Binding the Phosphohexomutase Domain of Thermus scotoductus, Round by Round

The target here is the alpha/beta/alpha domain of an alpha-D-phosphohexomutase from the heat-loving bacterium Thermus scotoductus. Enzymes of this family move a phosphate group between positions on a sugar. The binder is a minibinder of 63 residues, built mainly from two helices. Every structure and every outcome below is a model's computed opinion, not a laboratory measurement, and whether any of these designs really binds is unknown.

Target sequence: MRIRFGTEGFRGVIGKEFTFDVIRHLAGAYGLFLQERGETRVVVGHDTRFMAETFGRAFAAHLSGMGLEVFLLKGPVPTPLLSFAVRHLEAGGGVMVTASHNPPEYLGVKFKDSTGGPLAPESYKVLETLLLKKGPFKERPLCTRQNLHRA

Starting binder sequence: MSFEELEKKLDEKMDKLADKEIEKIEKKTSKENILKELNKAAKRLEKEYLKELEKIRKEAEKQ

The site centers on a greasy target helix that presents T79, P80, L81, F84, A85, H88 and L89. Around it lie loops containing T48, K74, P76, V77, P78, E90, S100 and H101, with F71 on a strand close by. It is a mostly nonpolar surface with a few charged and polar residues at its rim.

In the starting design, binder residues I22 and I25 on helix 1 and I34 and L38 on helix 2 gather around target F84. Y49, further along helix 2, lies over T48, P76, V77 and P78. At the rim, binder E7 pairs with target R49, D11 hydrogen-bonds to S100, and K31 pairs with E90.

Each round applies a few edits at once to the parent sequence, the best design so far. A variant predicted to be better becomes the new parent; otherwise the parent stays. Since edits arrive in groups, a result belongs to the group.

Round 1 combined E7T, D15F and N39D. Classification: strongly affinity-reducing, as predicted, so the parent sequence stayed. In the parent, E7 on helix 1 formed a salt bridge with target R49 and a hydrogen bond to the backbone of H101, D15 rested against P80, and N39 on helix 2 came only loosely near K74 and A151. With the edits in place, the model could not settle on a way for the two chains to dock. Threonine has no charge to offer R49, which may be part of the reason.

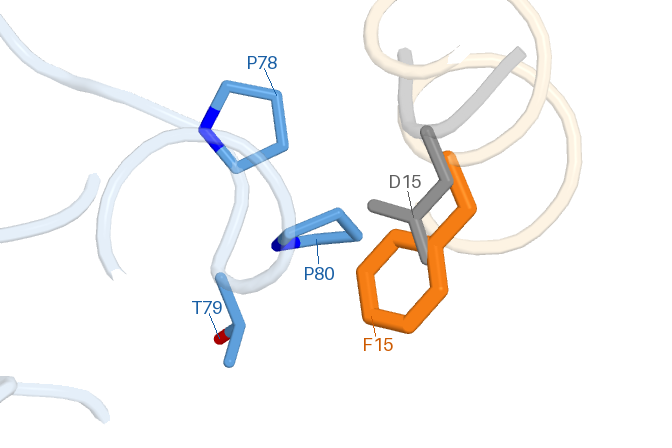
Close-up of D15F near target residues P78, T79 and P80, with the old side chain in gray, the new one in orange and the target's residues in blue. Only one of the repeated predictions is pictured each time, with dashes for its possible hydrogen bonds; the text counts only contacts that most of the models share.

Round 2 brought K8H, E26D, K36L and L53V. Regarding the target, this variant was predicted to be a far worse binder than the parent sequence, which was kept. The contacts changed little. H8 still touched target H101, D26 still touched F84, and position 36 faced no target residue before or after. Only V53, near the end of helix 2, lost its predecessor's contact with T48. That one loss hardly accounts for so large a drop, and the cause remains open.

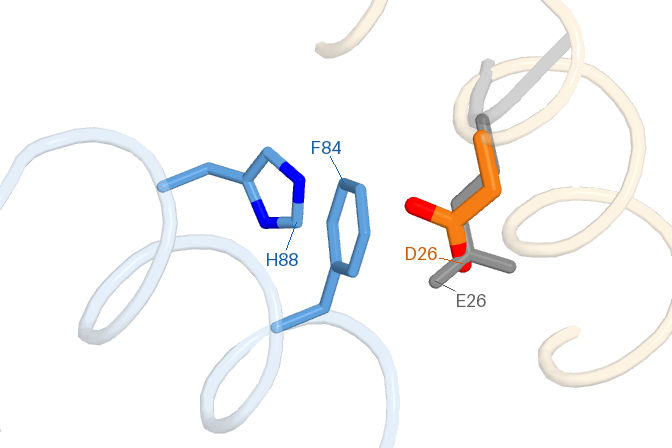
Close-up of E26D near target residues F84 and H88.

Round 3 tested I22L, Y49F and L53Y. Taken together, these edits were predicted to disfavor binding strongly, and the parent sequence went forward unchanged. I22 had packed against target P80, L81 and F84, Y49 against T48 and the P76 to P78 stretch, and L53 against T48. The variant gave no dependable docked arrangement, so there are no new contacts to compare. I22L keeps the side chain greasy and Y49F removes only a hydroxyl, so simple chemistry does not show which edit did the harm.

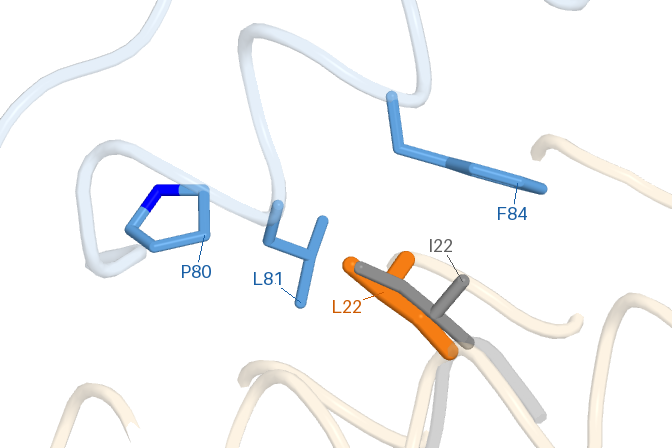
Close-up of I22L near target residues P80, L81 and F84.

Round 4 introduced F3S, I22S, L38F and E46D. The complex between the target and this variant was predicted to bind far less tightly than the parent's, and the parent sequence stayed. F3 had touched target P104, I22 had sat among P80, L81 and F84, L38 had covered L81, F84, A85 and L89, and E46 had rested on P76. None of these contacts could be placed reliably afterward. A plausible contributor is I22S, which puts a small polar side chain where a greasy one met a greasy surface.

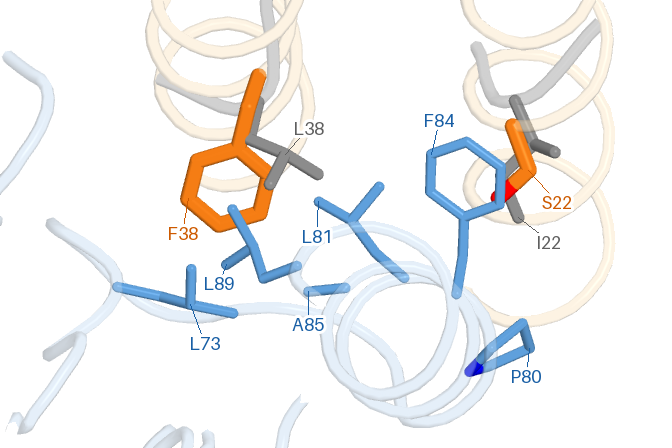
Close-up of L38F and I22S, with the variant laid onto the earlier design's pose, near target residues L73, P80, L81, F84, A85 and L89.

Round 5 made I25L, K36E and E46R. Classification: affinity-reducing, by prediction, and the parent sequence was retained. L25 kept the contact with target F84, and position 36 still faced no target residue. R46 on helix 2 actually gained contacts, touching G75 as well as P76 and hydrogen-bonding to the backbone of K74, while L38 lost its contact with L89. One possible reason for the decline is charge: arginine brings a positive group close to K74, which is also positive.

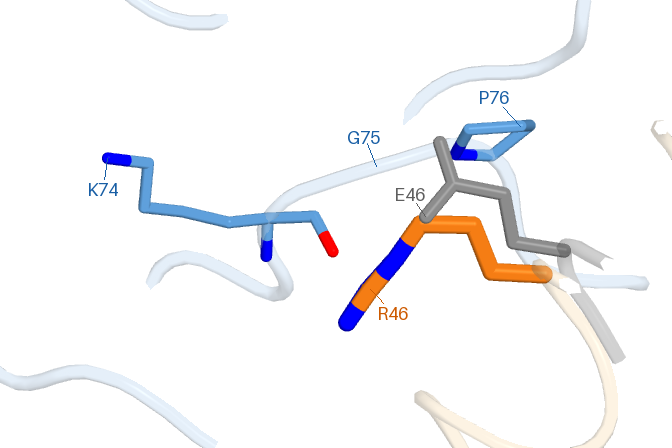
Close-up of E46R near target residues K74, G75 and P76.

Round 6 joined I25M, I34V, E46D and Y49W. Regarding the target, this variant was predicted to be about as good a binder as the parent sequence, which therefore stayed. M25 still met target F84 and D46 still met P76. V34 kept H88 but lost F84, and L38 lost L89. W49, with its larger aromatic surface, held all of tyrosine's contacts and added D47. The gains and losses may simply have offset one another.

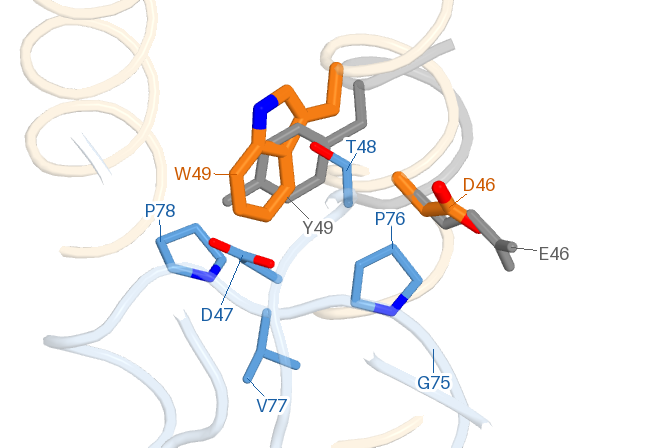
Close-up of Y49W and E46D near target residues D47, T48, G75, P76, V77 and P78.

Round 7 carried E4Q, I22V, K36E and L38I. Taken together, these edits appeared roughly binding-neutral in the prediction, and the parent sequence was kept. V22 held target L81 and F84 but let go of P80, which A18 picked up instead. I38 kept F84 and A85 while losing L81 and L89. Toward the start of helix 1, F3, E7 and M14 each lost a contact. The core edits swapped one greasy side chain for another, which may be why the prediction tolerated them.

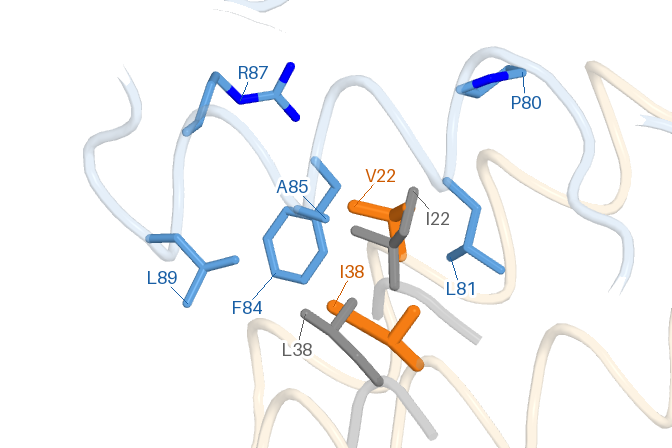
Close-up of L38I and I22V near target residues P80, L81, F84, A85, R87 and L89.

Round 8 paired K8H and A18T on helix 1 with L38Y and Y49V on helix 2. The complex between the target and this variant was predicted to bind far less tightly than the parent's, so the parent sequence remained. Before the edits, K8 touched target H101, A18 touched P78, L38 covered L81, F84, A85 and L89, and Y49 spanned T48 to P78. Afterward the docking was too uncertain to read. Valine at position 49 gives up a broad aromatic ring, one possible factor among four.

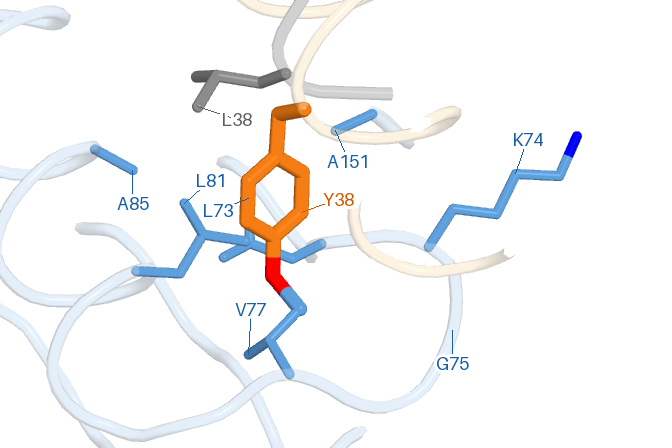
Close-up of L38Y near target residues L73, K74, G75, V77, L81, A85 and A151.

Round 9 applied E7R, M14L, E26M and I34V. Classification: affinity-reducing, again a prediction, with the parent sequence retained. E7 had paired with target R49 while sitting uncomfortably near D47. R7 reversed this, pairing with D47 and crowding R49. L14 and M26 kept their contacts with P78 and F84, while V34 exchanged F84 for L89. D11 also lost its hydrogen bond to S100. The charge swap may have gained little, since it trades one attraction and one repulsion for another such pair.

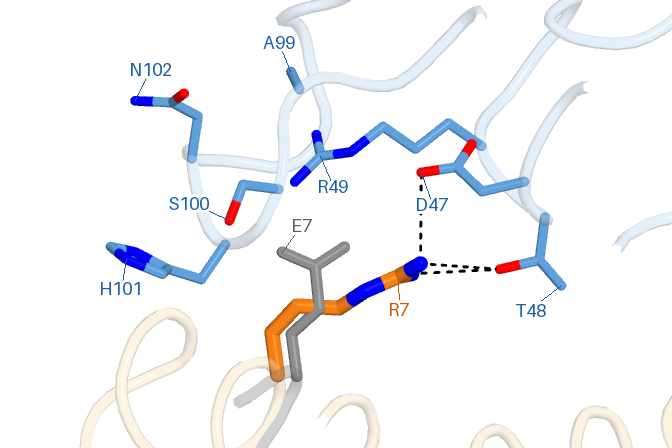
Close-up of E7R near target residues D47, T48, R49, A99, S100, H101 and N102.

Round 10 put in E4N, S30D, I34V and N39E. Regarding the target, this variant was predicted to be a better binder than the parent sequence, and it became the new parent. N4, and D30 in the loop between the helices, made no steady contact. V34 kept both target F84 and H88. The clearest change was E39 on helix 2, which formed a salt bridge with K74 where asparagine had barely reached it. Opposite charges offer a likely reason for the gain, though the round does not isolate N39E. Elsewhere A18 reached P80 and L45 reached L81, while E7 and D11 lost their hydrogen bonds.

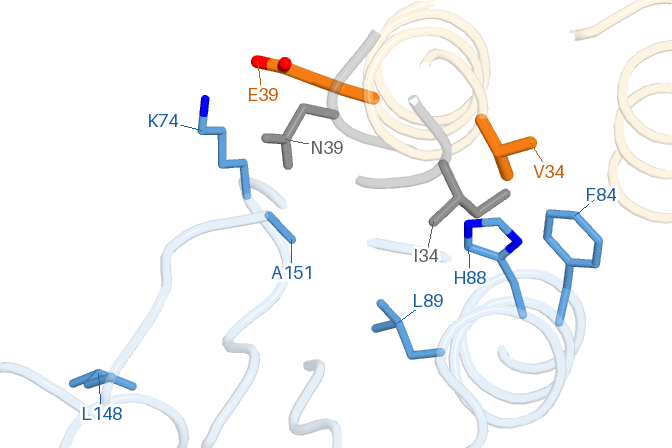
Close-up of I34V and N39E near target residues K74, F84, H88, L89, L148 and A151.

Round 11 tried D15E, L45N and Y49E on the new parent. Taken together, the edits were predicted to disfavor binding strongly, and the round 10 design stayed as parent. There, D15 lay against target P80, L45 against P78 and L81, and Y49 against T48. The model found no trustworthy placement for the variant. L45N and Y49E both put polar or charged groups where greasy or aromatic ones had met the target, a plausible source of trouble.

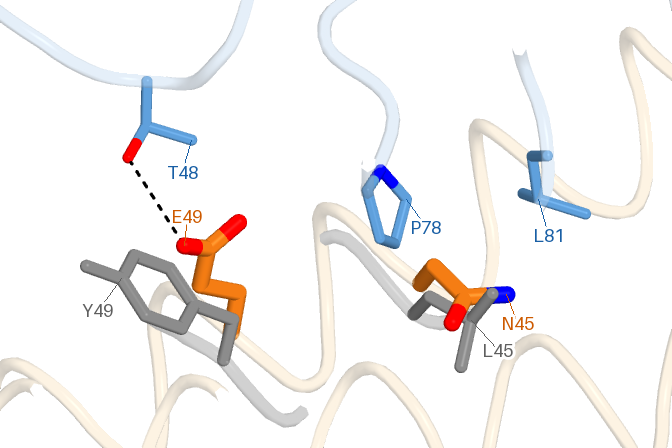
Close-up of L45N and Y49E near target residues T48, P78 and L81.

Round 12 included M14I, K28A and L50Y. The complex between the target and this variant was predicted to bind more tightly than the parent's, and these edits were carried forward. I14 on helix 1 packed against target P78, which M14 had not been touching steadily in this parent. Y50 on helix 2 settled against T48, which L50 had only grazed. Position 28 faced no target residue either way. A18 gained L81 as L38 lost it. Tyrosine's larger surface may have helped at position 50, but M14I could equally have contributed.

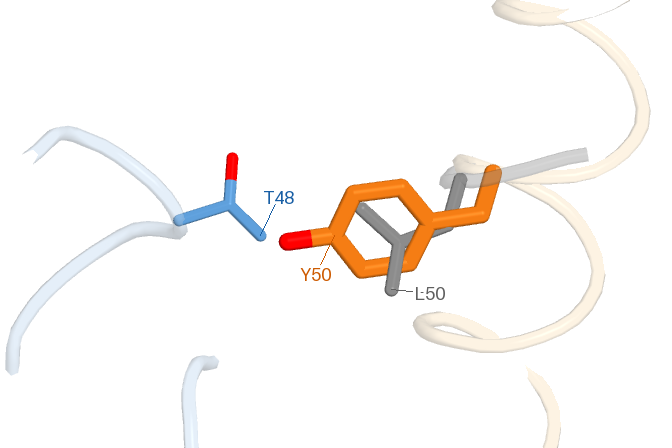
Close-up of L50Y near target residue T48.

Round 13 placed D19V, V34A and E46S in this newer parent. Classification: affinity-reducing, in the model's view, so the round 12 design remained the parent. V19 grazed target P80 much as D19 had. A34 kept H88 but lost F84, and S46 only skimmed P76, where E46 had made firm contact. Both of those replacements are smaller, and reduced reach is a reasonable explanation for the decline.

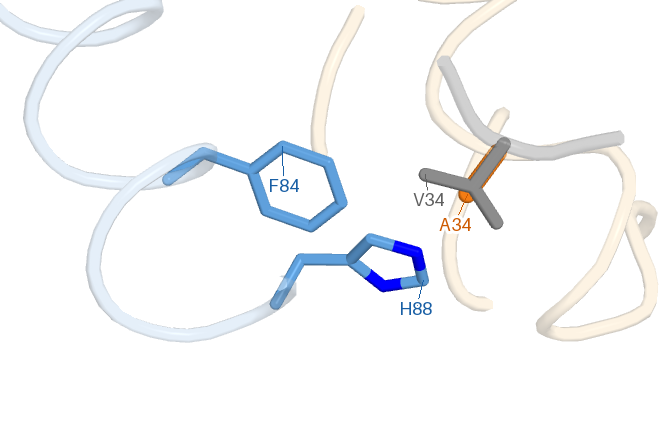
Close-up of V34A near target residues F84 and H88.

Round 14 featured E7L, I22V and L38I. Regarding the target, this variant was predicted to be about as good a binder as the parent sequence, which stayed in place. Position 7 had no steady contact in this parent, and leucine found none. V22 kept target F84 but lost P80 and L81, while I38 held F84 and A85. Around them, E26 gained a salt bridge with R87, and D11 lost H101. As these core edits stayed greasy, the surface they met may have remained well matched.

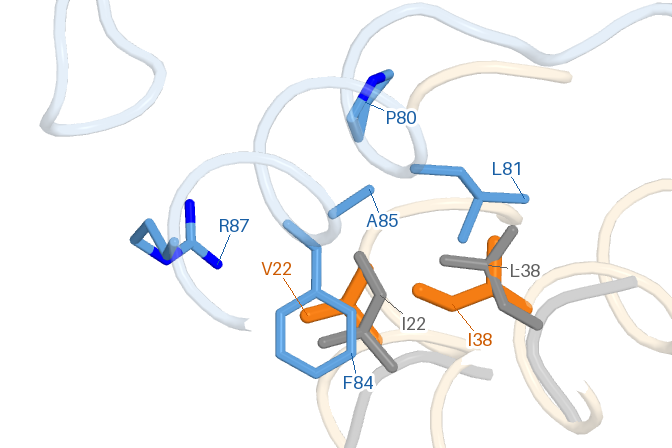
Close-up of I22V and L38I near target residues P80, L81, F84, A85 and R87.

Round 15 assembled K8Q, A18L, D19Y and I22V. Taken together, they were predicted to disfavor binding strongly, and the parent sequence was kept. The binder was modelled in a different place altogether. L18 now touched target I14, G15 and M51 instead of P78, P80 and L81, V22 touched I14, and Q8 merely brushed K138. Leucine is much bulkier than alanine, so crowding at position 18 may have helped push the binder off its site, though D19Y also added bulk.

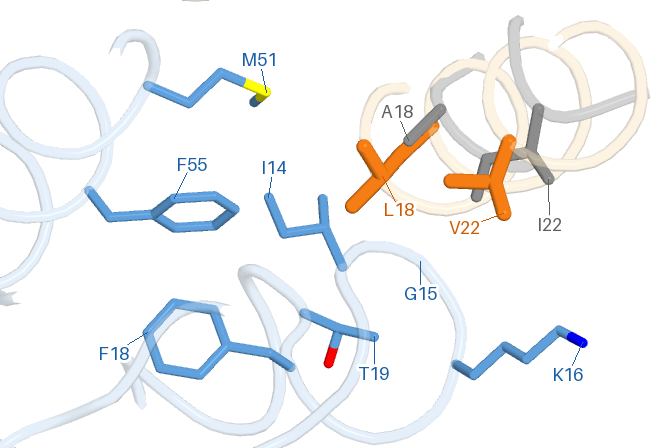
Close-up of A18L and I22V, with the old binder laid onto the new pose, near target residues I14, G15, K16, F18, T19, M51 and F55.

Round 16 used A18K, I22V, K31H and V34T. The complex between the target and this variant was predicted to bind far less tightly than the parent's, which stayed. In the parent, A18 nestled against target P78, P80 and L81, I22 met P80, L81 and F84, and K31 and V34 both touched H88, with V34 also reaching F84. The variant produced no pose worth trusting. A long, charged lysine replacing alanine on that greasy patch is a likely contributor.

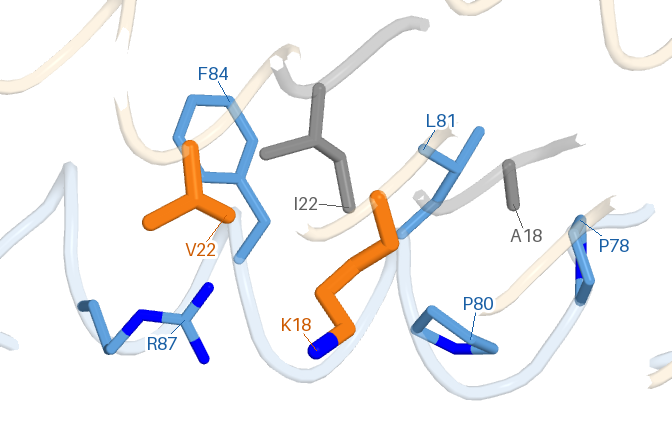
Close-up of A18K and I22V, with the variant laid onto the earlier design's pose, near target residues P78, P80, L81, F84 and R87.

Round 17 gathered K8N, D19S, E26D and A42N. Classification: strongly affinity-reducing, as computed, and the parent sequence stood. N8 still touched target H101 and D26 still touched F84. N42 on helix 2 even gained a hydrogen bond to the backbone of P76, along with contacts to V77 and L81. Against that, D11 lost H101, A18 lost L81 and L38 lost A85. These modest losses do not explain the size of the drop.

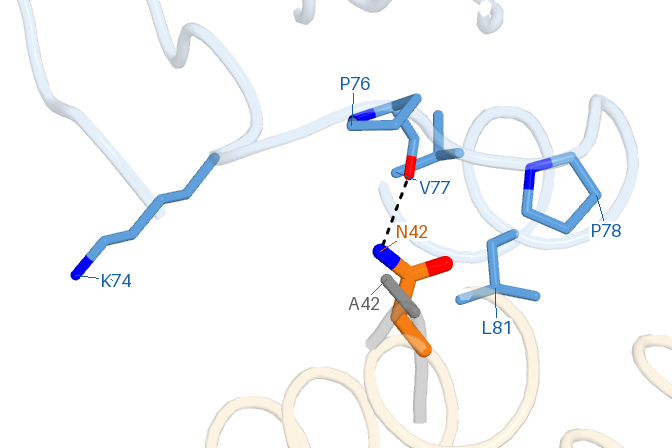
Close-up of A42N near target residues K74, P76, V77, P78 and L81.

The overall best is therefore the round 12 design, predicted to be far better than the starting one. It carries E4N, M14I, K28A, S30D, I34V, N39E and L50Y.

Final binder sequence: MSFNELEKKLDEKIDKLADKEIEKIEKATDKENVLKELEKAAKRLEKEYYKELEKIRKEAEKQ

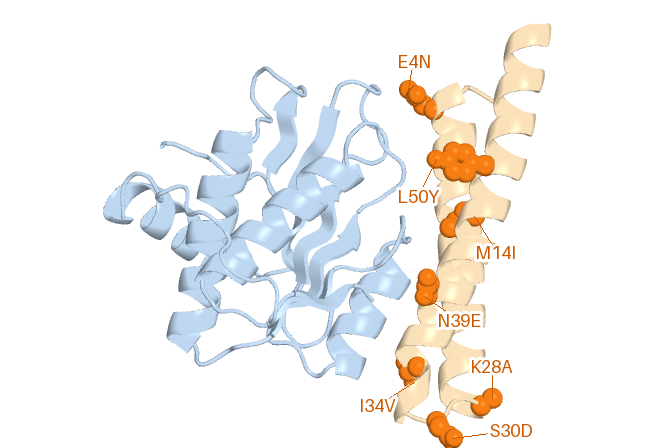
The whole final complex, with the target in pale blue, the binder in pale orange and the side chains that differ from the start shown as orange spheres.

What does this target want from a binder? The predictions favor a greasy core around F84, carried by binder positions 22, 25, 34 and 38. Isoleucine or valine at 22, and leucine or isoleucine at 38, appeared in designs that held their ground. Serine at 22 and aromatics at 38 appeared only in variants predicted to be far worse. Valine suits position 34 in the best design, while alanine and threonine there came with declines.

Position 18 seems to need a small side chain: threonine, leucine and lysine all arrived in strongly weakened groups. Leucine at 45 covers P78 and L81, and its one polar replacement fared badly. Near T48, the predictions favor an aromatic at 49, where tyrosine or tryptophan served but phenylalanine came in a failing group, and tyrosine at 50.

At the rim, glutamate at 39 can pair with K74. Aspartate at that position, in a different group, brought no such benefit, so negative charge alone may not be enough. Arginine at 46, close to K74, is best avoided. Lysine at 8 and aspartate at 15 are safest left alone, since every group that changed them was predicted to be far worse, though none tested them singly. Finally, added contacts are no guarantee: E46R and A42N both gained some within groups that were predicted to lose.